Edits to a nanobody against a DUF4376 domain-containing protein

The target is a DUF4376 domain-containing protein from Gammaproteobacteria.

Target sequence: MTPEMLEAAREARRQGIEAWRTEQEAKPFTFEWNGRIWNAGPDSLGRLSPVVMLAKSVTAQTHMAWSDADNQQVKLSMPELEELAAAMVQAQVDRNDEIYRRQRELKEELNSLKDLNSVRNFIVE

Starting nanobody, numbered sequentially rather than by an antibody scheme: QVQLQESGGGLVQAGGSLRLSCAVSGITSSISYTYWYRQAPGKQRELVAIINSNGVPLYADSAKGRFTISRDNTKNTVYLQMDNLKPEDTAVYYCNAYTSSSSYWGQGTQVTVSS

Predicted structure:
């Protein structure tokens, strides 16, 4: 085993950790707000954010239907939609902070491994 | 496979009207939300209008009073009626639709408004 083989194996695992983080940040998830479970994740934010943005610019719109995680449509006032959006953003931030902390742990664990077999068997999860 | 197809664009004089269509094919469930965006050359894409599954519309300030979004659930089609068109409305218009699980974009339709 050469130092070059060990460092190449570490680099492959580092790339695996980066891919893992990207996948985790993109995954849908759920959170609780106002007694219901709601979908979250980048796609959910992409749907909701434009609605909130445009609703702030109109005074005639009083309610919008939004589906919870069980696909039940819920009539929400504009203030409720804003609160849901804020809660969804917070849930995403909290989740991304947890993913970041796990990424740091994985990198530290990987860097502590001293032999090729340990590095090659390192599991990113 | 879900596909969105915009149509109805073209060249029109200022003050004129166009009706854009966004037709959905390959869908196994109804469209929840449909968004119209536009992008002029050298500019960022901007939101124009939204319609939800119940037909409730929302409009950007640039569209209010001039544009009307509507939907026909039996045809899985969303329309954007554009009246009193101005040269600054010149752009490629894109529809974007969300289902409960995925996001889909059309290829765009060119709208050109001459002065």
């Amino acid at each position: 085993m050469t130092p070059e083989m060990l460092e190449a194996a570490r680099e492959a695992r580092r790339q695996g950790i980066e891919a893992w983080r990207t996948e985790q940040e993109a995954k849908p998830f759920t959170f609780e707000w106002n007694g219901r479970i709601w979908n979250a994740g980048p796609d959910s934010l992409g749907r909701l954010s434009p609605v909130v943005m445009l609703a702030k610019s109109v005074t005639a719109q009083t309610h919008m239907a939004w589906s919870d995680a069980d696909n039940q449509q819920v009539k929400l006032s504009m203030p409720e939609l804003e609160e849901l959006a804020a809660a969804m953003v917070q849930a995403q931030v909290d989740r991304n902070d947890e993913i970041y902390r796990r990424q740091r742990e994985l990198k530290e664990e990987l860097n502590s491994l001293k032999d090729l077999n340990s590095v090659r068997n390192f599991i990113v999860e | 496979q879900v596909q969105l197809q915009e149509s109805g664009g073209g060249l029109v004089q200022a003050g004129g009207s166009l009706r854009l269509s966004c037709a959905v094919s390959g869908i196994t469930s109804s469209i929840s939300y449909t968004y119209w965006y536009r992008q002029a050359p050298g500019k960022q894409r901007e939101l124009v209008a939204i319609i939800n599954s119940n037909g409730v519309p929302l409009y950007a300030d640039s569209a209010k009073g001039r544009f009307t979004i509507s939907r026909d659930n039996t045809k899985n089609t969303v329309y954007l009626q554009m009246d009193n068109l101005k040269p600054e409305d010149t752009a490629v218009y894109y529809c974007n639709a969300y289902t409960s699980s995925s996001s889909y974009w059309g290829q765009g339709t060119q709208v050109t408004v001459s002065s």

All structures and outcomes are computed predictions of interface quality, unsupported by any experiment.

Trial 1 changes the binder's Y to N at position 33, Y to Q at position 35 and I to V at position 50. The predicted effect is negative. N33 trades contacts with target A65 and W66 for a hydrogen bond to the target's R47 backbone. Q35 retains only target P50, and V50 loses target V51. New hydrogen bonds elsewhere apparently cannot offset the lost packing.

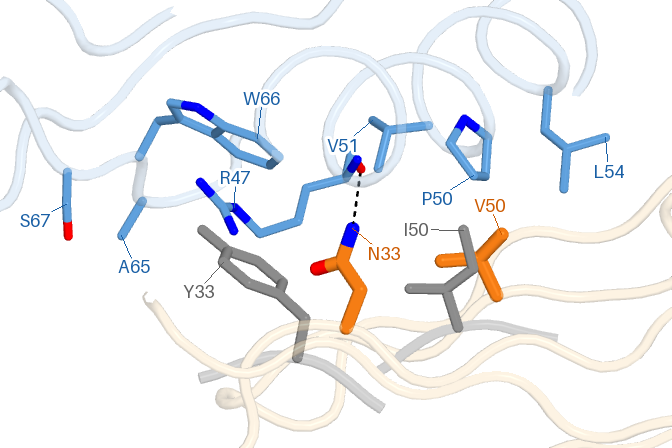
Y to N at position 33 and I to V at position 50 near target R47, V51 and W66, with old side chains gray, new ones orange and target residues blue. Throughout, dashed lines are the polar contacts of just the one model drawn; only those that persist from model to model count as bonds in the text.

Trial 2 changes Y to L at position 35, in CDR1, with a strongly negative predicted effect. No reliable complex emerges. Y35 hydrogen-bonds to the target's R47 backbone and lies against its R47, P50 and V51. Leucine has neither ring nor hydroxyl, so hydrophobicity alone seems insufficient.

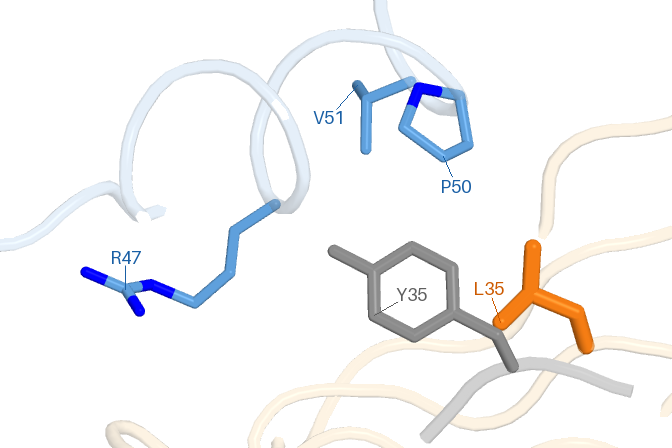
Y to L at position 35, with target R47, P50 and V51.

Trial 3 combines T to I at position 28, S to E at position 32 and S to W at position 100. The predicted effect is positive, and this variant becomes the parent sequence. Where S32 had no steady contact, E32 forms a salt bridge with target R47 and hydrogen bonds with target S67 and Q73. W100, in CDR3, rests on target N39, whereas serine only grazed target N71. Position 28 remains uninvolved, and binder K64 loses its bond to target S57. The charge pair is a plausible contributor, but no edit is isolated.

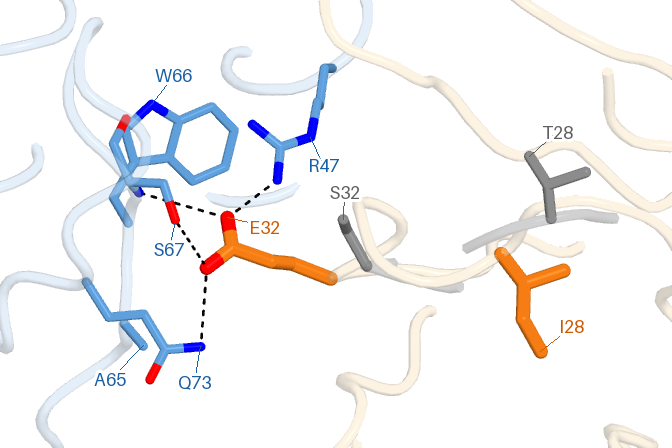
S to E at position 32 and T to I at position 28, with target R47, S67 and Q73.

Trial 4 makes Y to F at position 33, I to S at position 50 and S to T at position 103. The predicted effect is strongly negative, and the binder's placement becomes uncertain. Phenylalanine lacks the hydroxyl that likely bonds to the target's A65 backbone, while serine offers little to the nonpolar target residues P50, V51 and L54. Either loss could matter; S103 only skims target D43.

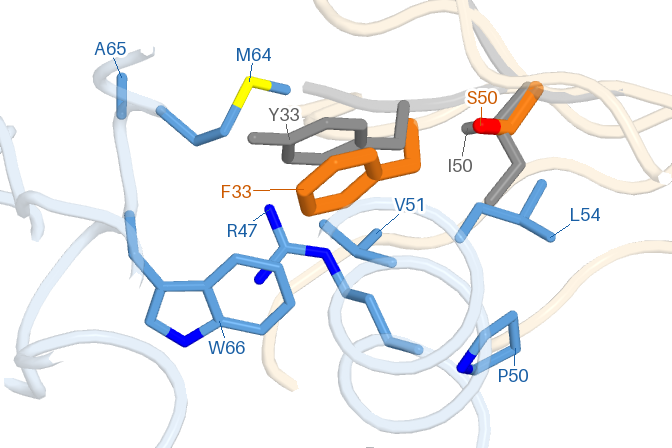
Y to F at position 33 and I to S at position 50, overlaid on the parent's pose, with target P50, L54 and A65.

In trial 5, S to D at position 102 has an essentially neutral predicted effect, and the parent sequence stays. Serine's faint contact with target D43 disappears, suggesting that this CDR3 position contributes little.

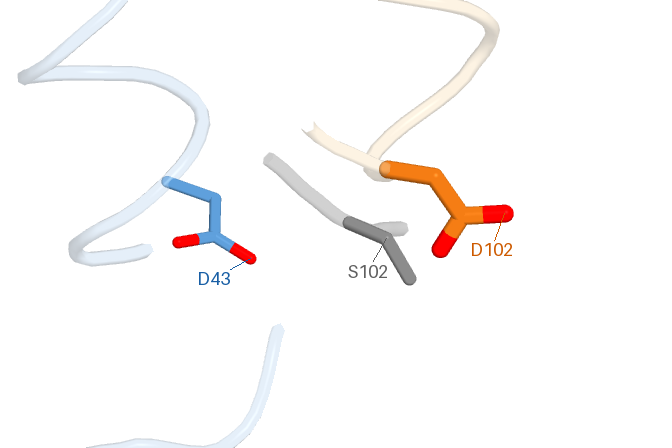
S to D at position 102, with target D43.

Trial 6 introduces S to E at position 30, L to F at position 58 and S to H at position 102. Their joint predicted effect is strongly negative, leaving no dependable pose. Both serines are peripheral, but L58, in CDR2, sits against target V51, L54 and M64. A rigid ring may fit there poorly, although the three edits cannot be separated.

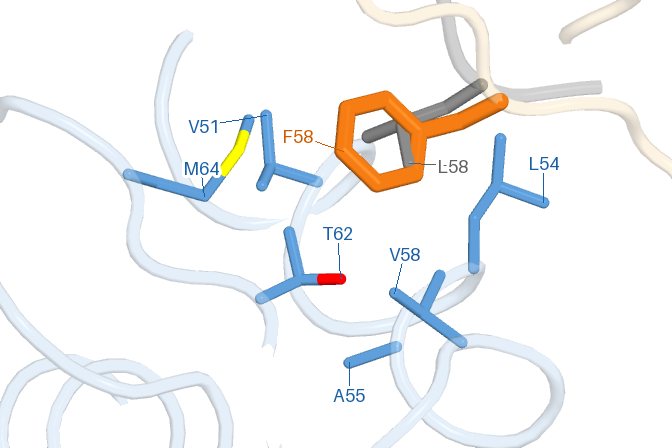
L to F at position 58, with target V51, L54 and M64.

Trial 7 changes I to D at position 50. The predicted effect is strongly negative, with no credible docking. In CDR2, isoleucine covers the target's helical P50, V51 and L54. Aspartate would probably bury an unpaired charge on this nonpolar patch.

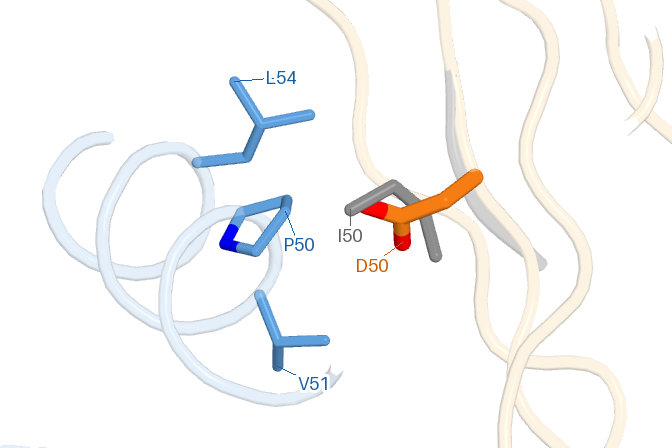
I to D at position 50, overlaid on the parent's pose, with target P50, V51 and L54.

Trial 8 brings Y to H at position 33, L to R at position 58 and S to T at position 101. Here the predicted effect is strongly negative and the complex is unresolved. Arginine puts a charge where leucine meets hydrophobic target residues, and histidine may not reach the target's A65 backbone. S101 only brushes target D43, making the other edits likelier causes.

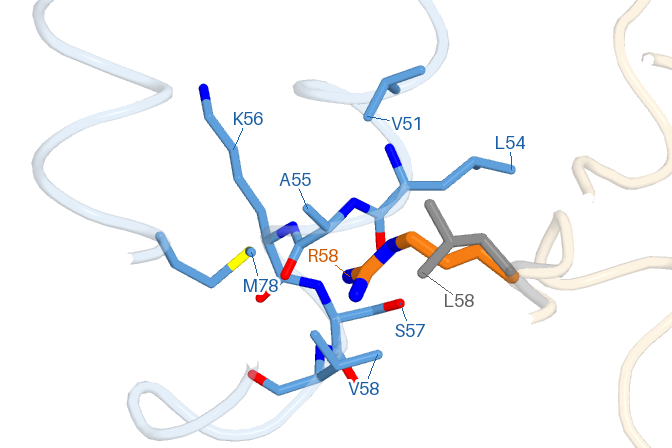
L to R at position 58, overlaid on the parent's pose, with target V51, L54 and V58.

For trial 9, L to S at position 58, the predicted effect is strongly negative. No trustworthy pose remains. This single edit suggests that leucine's nonpolar contact with target V51, L54 and M64 is important and that a small polar side chain cannot replace it.

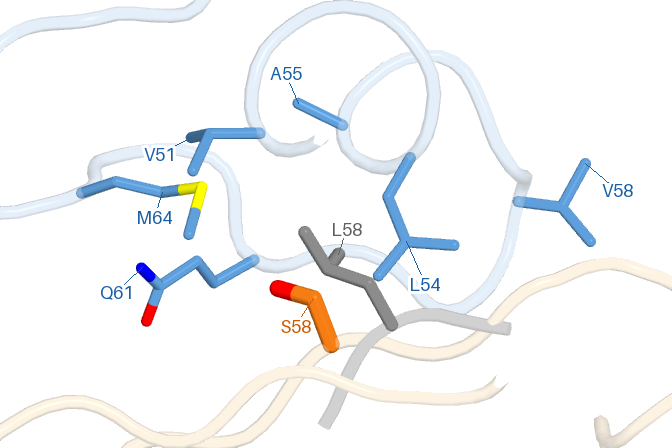
L to S at position 58, with target V51, L54 and M64.

Trial 10 joins Y to R at position 35, Y to Q at position 59 and S to D at position 102. The predicted effect is strongly negative, without a well-defined complex. D102 was neutral alone, and Y59 hardly meets the target. Suspicion therefore falls on R35, which replaces the ring against target R47 and P50 with a charge that R47 could repel.

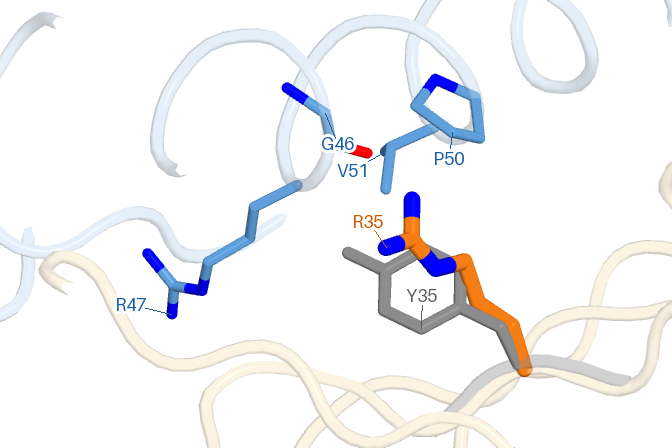
Y to R at position 35, overlaid on the parent's pose, with target G46, R47 and P50.

Trial 11 makes E to K at position 32, Y to Q at position 33 and Y to K at position 98. Together they have a strongly negative predicted effect, and no convincing pose is found. K32 removes the salt bridge to target R47, and K98 replaces a CDR3 ring lying on target D43, G46 and R47. Both lysines may repel that arginine. The share of Q33, which replaces the ring against target W66, is unclear from this combination.

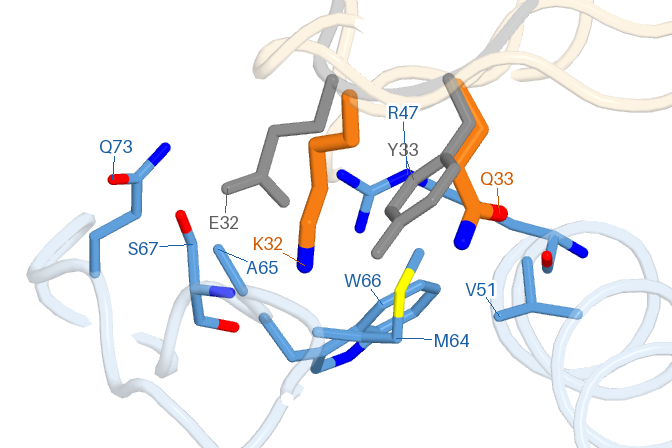
E to K at position 32 and Y to Q at position 33, overlaid on the parent's pose, with target R47, W66 and S67.

Trial 12 changes Y to I at position 59. The predicted effect is about neutral, so the parent sequence is retained. Either side chain only grazes target L54 and S57, consistent with a tolerant edge position.

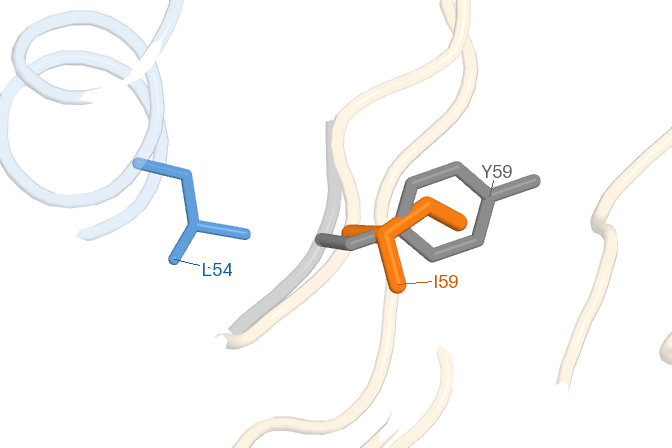
Y to I at position 59, with target L54.

Trial 13 changes Y to Q at position 33 alone. The predicted effect is strongly positive, giving a new parent sequence. Glutamine gives up target V51 and M64 but keeps the contact with target W66 and the hydrogen bond to the A65 backbone. Binder N52 now also bonds to that backbone. A slimmer, flexible side chain may let the binder settle against this target strand. The result points to one or both lysines as the problem in trial 11.

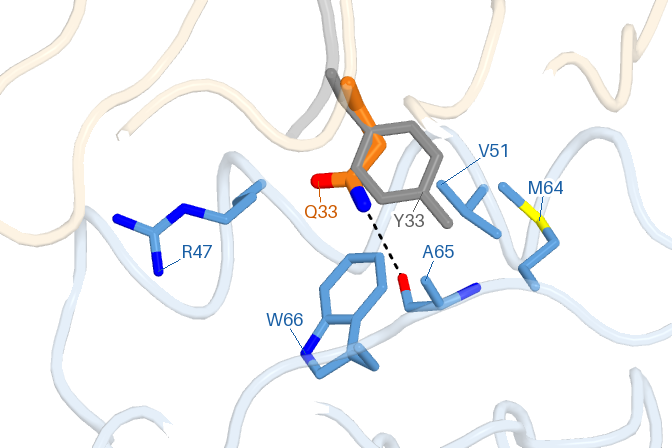
Y to Q at position 33, with target M64, A65 and W66.

In trial 14, N to I at position 52 has a negative predicted effect. Isoleucine still touches target M64, but its side chain cannot hydrogen-bond to the target's A65 backbone. Binder E32 also loses its packing against target W66 and S67 and its bond to the S67 backbone. Gains by W100 at target N39 and A69 apparently do not compensate.

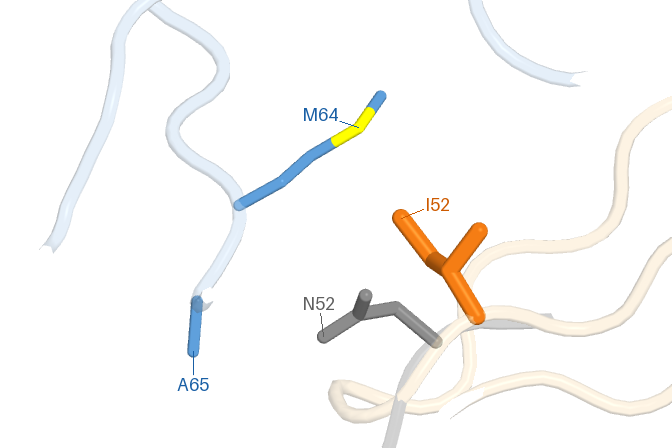
N to I at position 52, with target M64 and A65.

Trial 15 combines V to I at position 56, L to Q at position 58 and Y to F at position 98. The predicted effect is strongly negative, with no reliable binding mode. I56 adds bulk beside target T62 and M64, and F98 drops a hydroxyl near target G46 and R47. Q58 brings polarity to the hydrophobic patch, making it a likely but unproven cause, given trial 9.

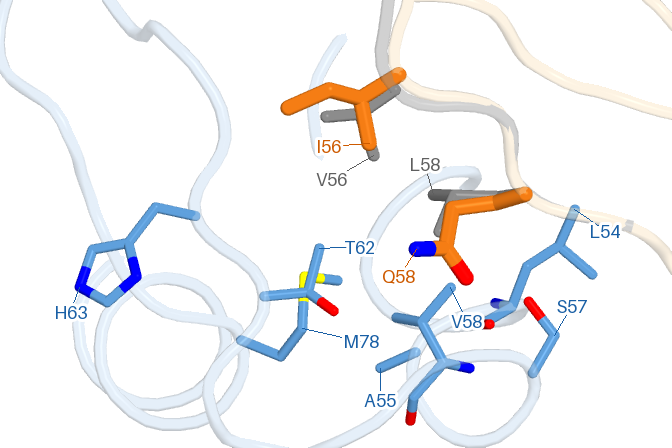
L to Q at position 58 and V to I at position 56, overlaid on the parent's pose, with target L54, V58 and T62.

Trial 16 changes P to T at position 57. The predicted effect is positive, and the variant becomes the parent sequence. Both residues scarcely reach target V58, so direct contact does not explain the gain. Removing proline may relax CDR2. Elsewhere, binder Q33 gains a hydrogen bond to target R47, binder N54 meets target A65, and the W100 backbone bonds to target N39, while binder L58 loses target M64.

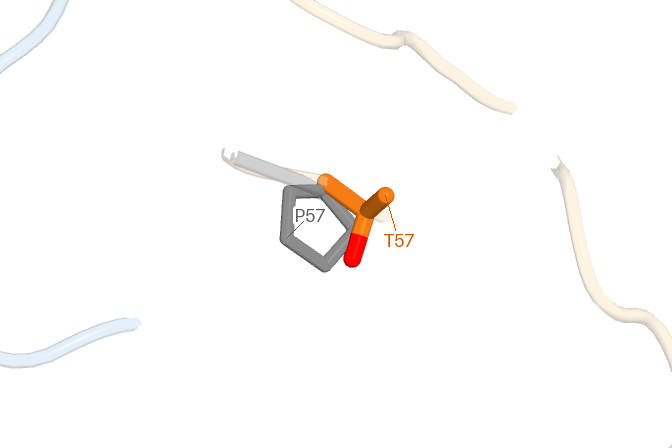
P to T at position 57, with no target residue close enough to be drawn.

Trial 17 makes Y to F at position 35, N to Q at position 54 and Y to Q at position 59. The predicted effect is strongly negative, and the pose becomes indeterminate. F35 lacks the hydroxyl for bonding to the target's R47 backbone, and the longer Q54 may disturb asparagine's bond to the target's H63 backbone. Position 59 is marginal to the interface, but the cause is not isolated.

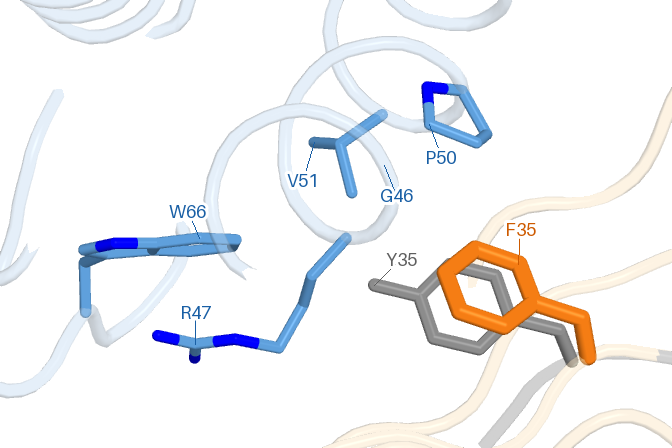
Y to F at position 35, with target R47, P50 and V51.

The best design is the variant from trial 16, carrying I28, E32, Q33, T57 and W100. Its interface is modelled with confidence and is predicted to be far better than that of the starting nanobody.

Final sequence: QVQLQESGGGLVQAGGSLRLSCAVSGIISSIEQTYWYRQAPGKQRELVAIINSNGVTLYADSAKGRFTISRDNTKNTVYLQMDNLKPEDTAVYYCNAYTWSSSYWGQGTQVTVSS

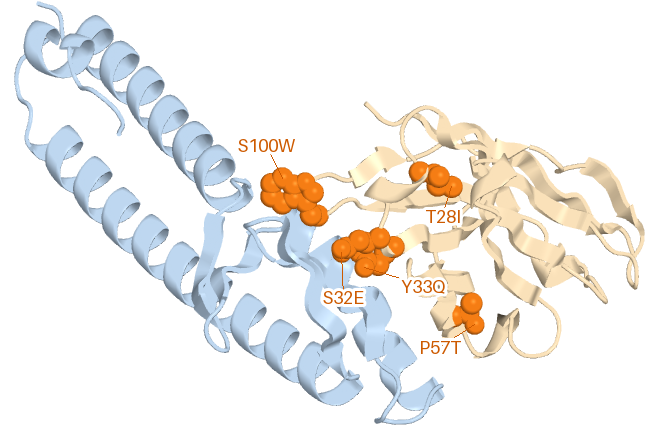
The final complex, with the target pale blue, the binder pale orange and side chains that differ from the start as orange spheres.

For this target, the predictions favor aliphatic side chains, binder I50 and L58 alongside framework L47, over the helical patch formed by target P50, V51 and L54. Around target R47, they favor tyrosine at binder position 35 and are consistent with a need for acidic E32 and aromatic Y98, though neither is tested alone. Along the target strand from H63 to S67, they favor amides that bond to the backbone, notably binder Q33 and N52, with N54 contributing a similar bond. Threonine is preferred to proline at binder position 57, while positions 59 and 102 tolerate the single edits tried. The predictions argue against polar or charged side chains at binder positions 50 and 58, replacing Y35, a nonpolar residue at position 52 and, less directly, positive charge near target R47.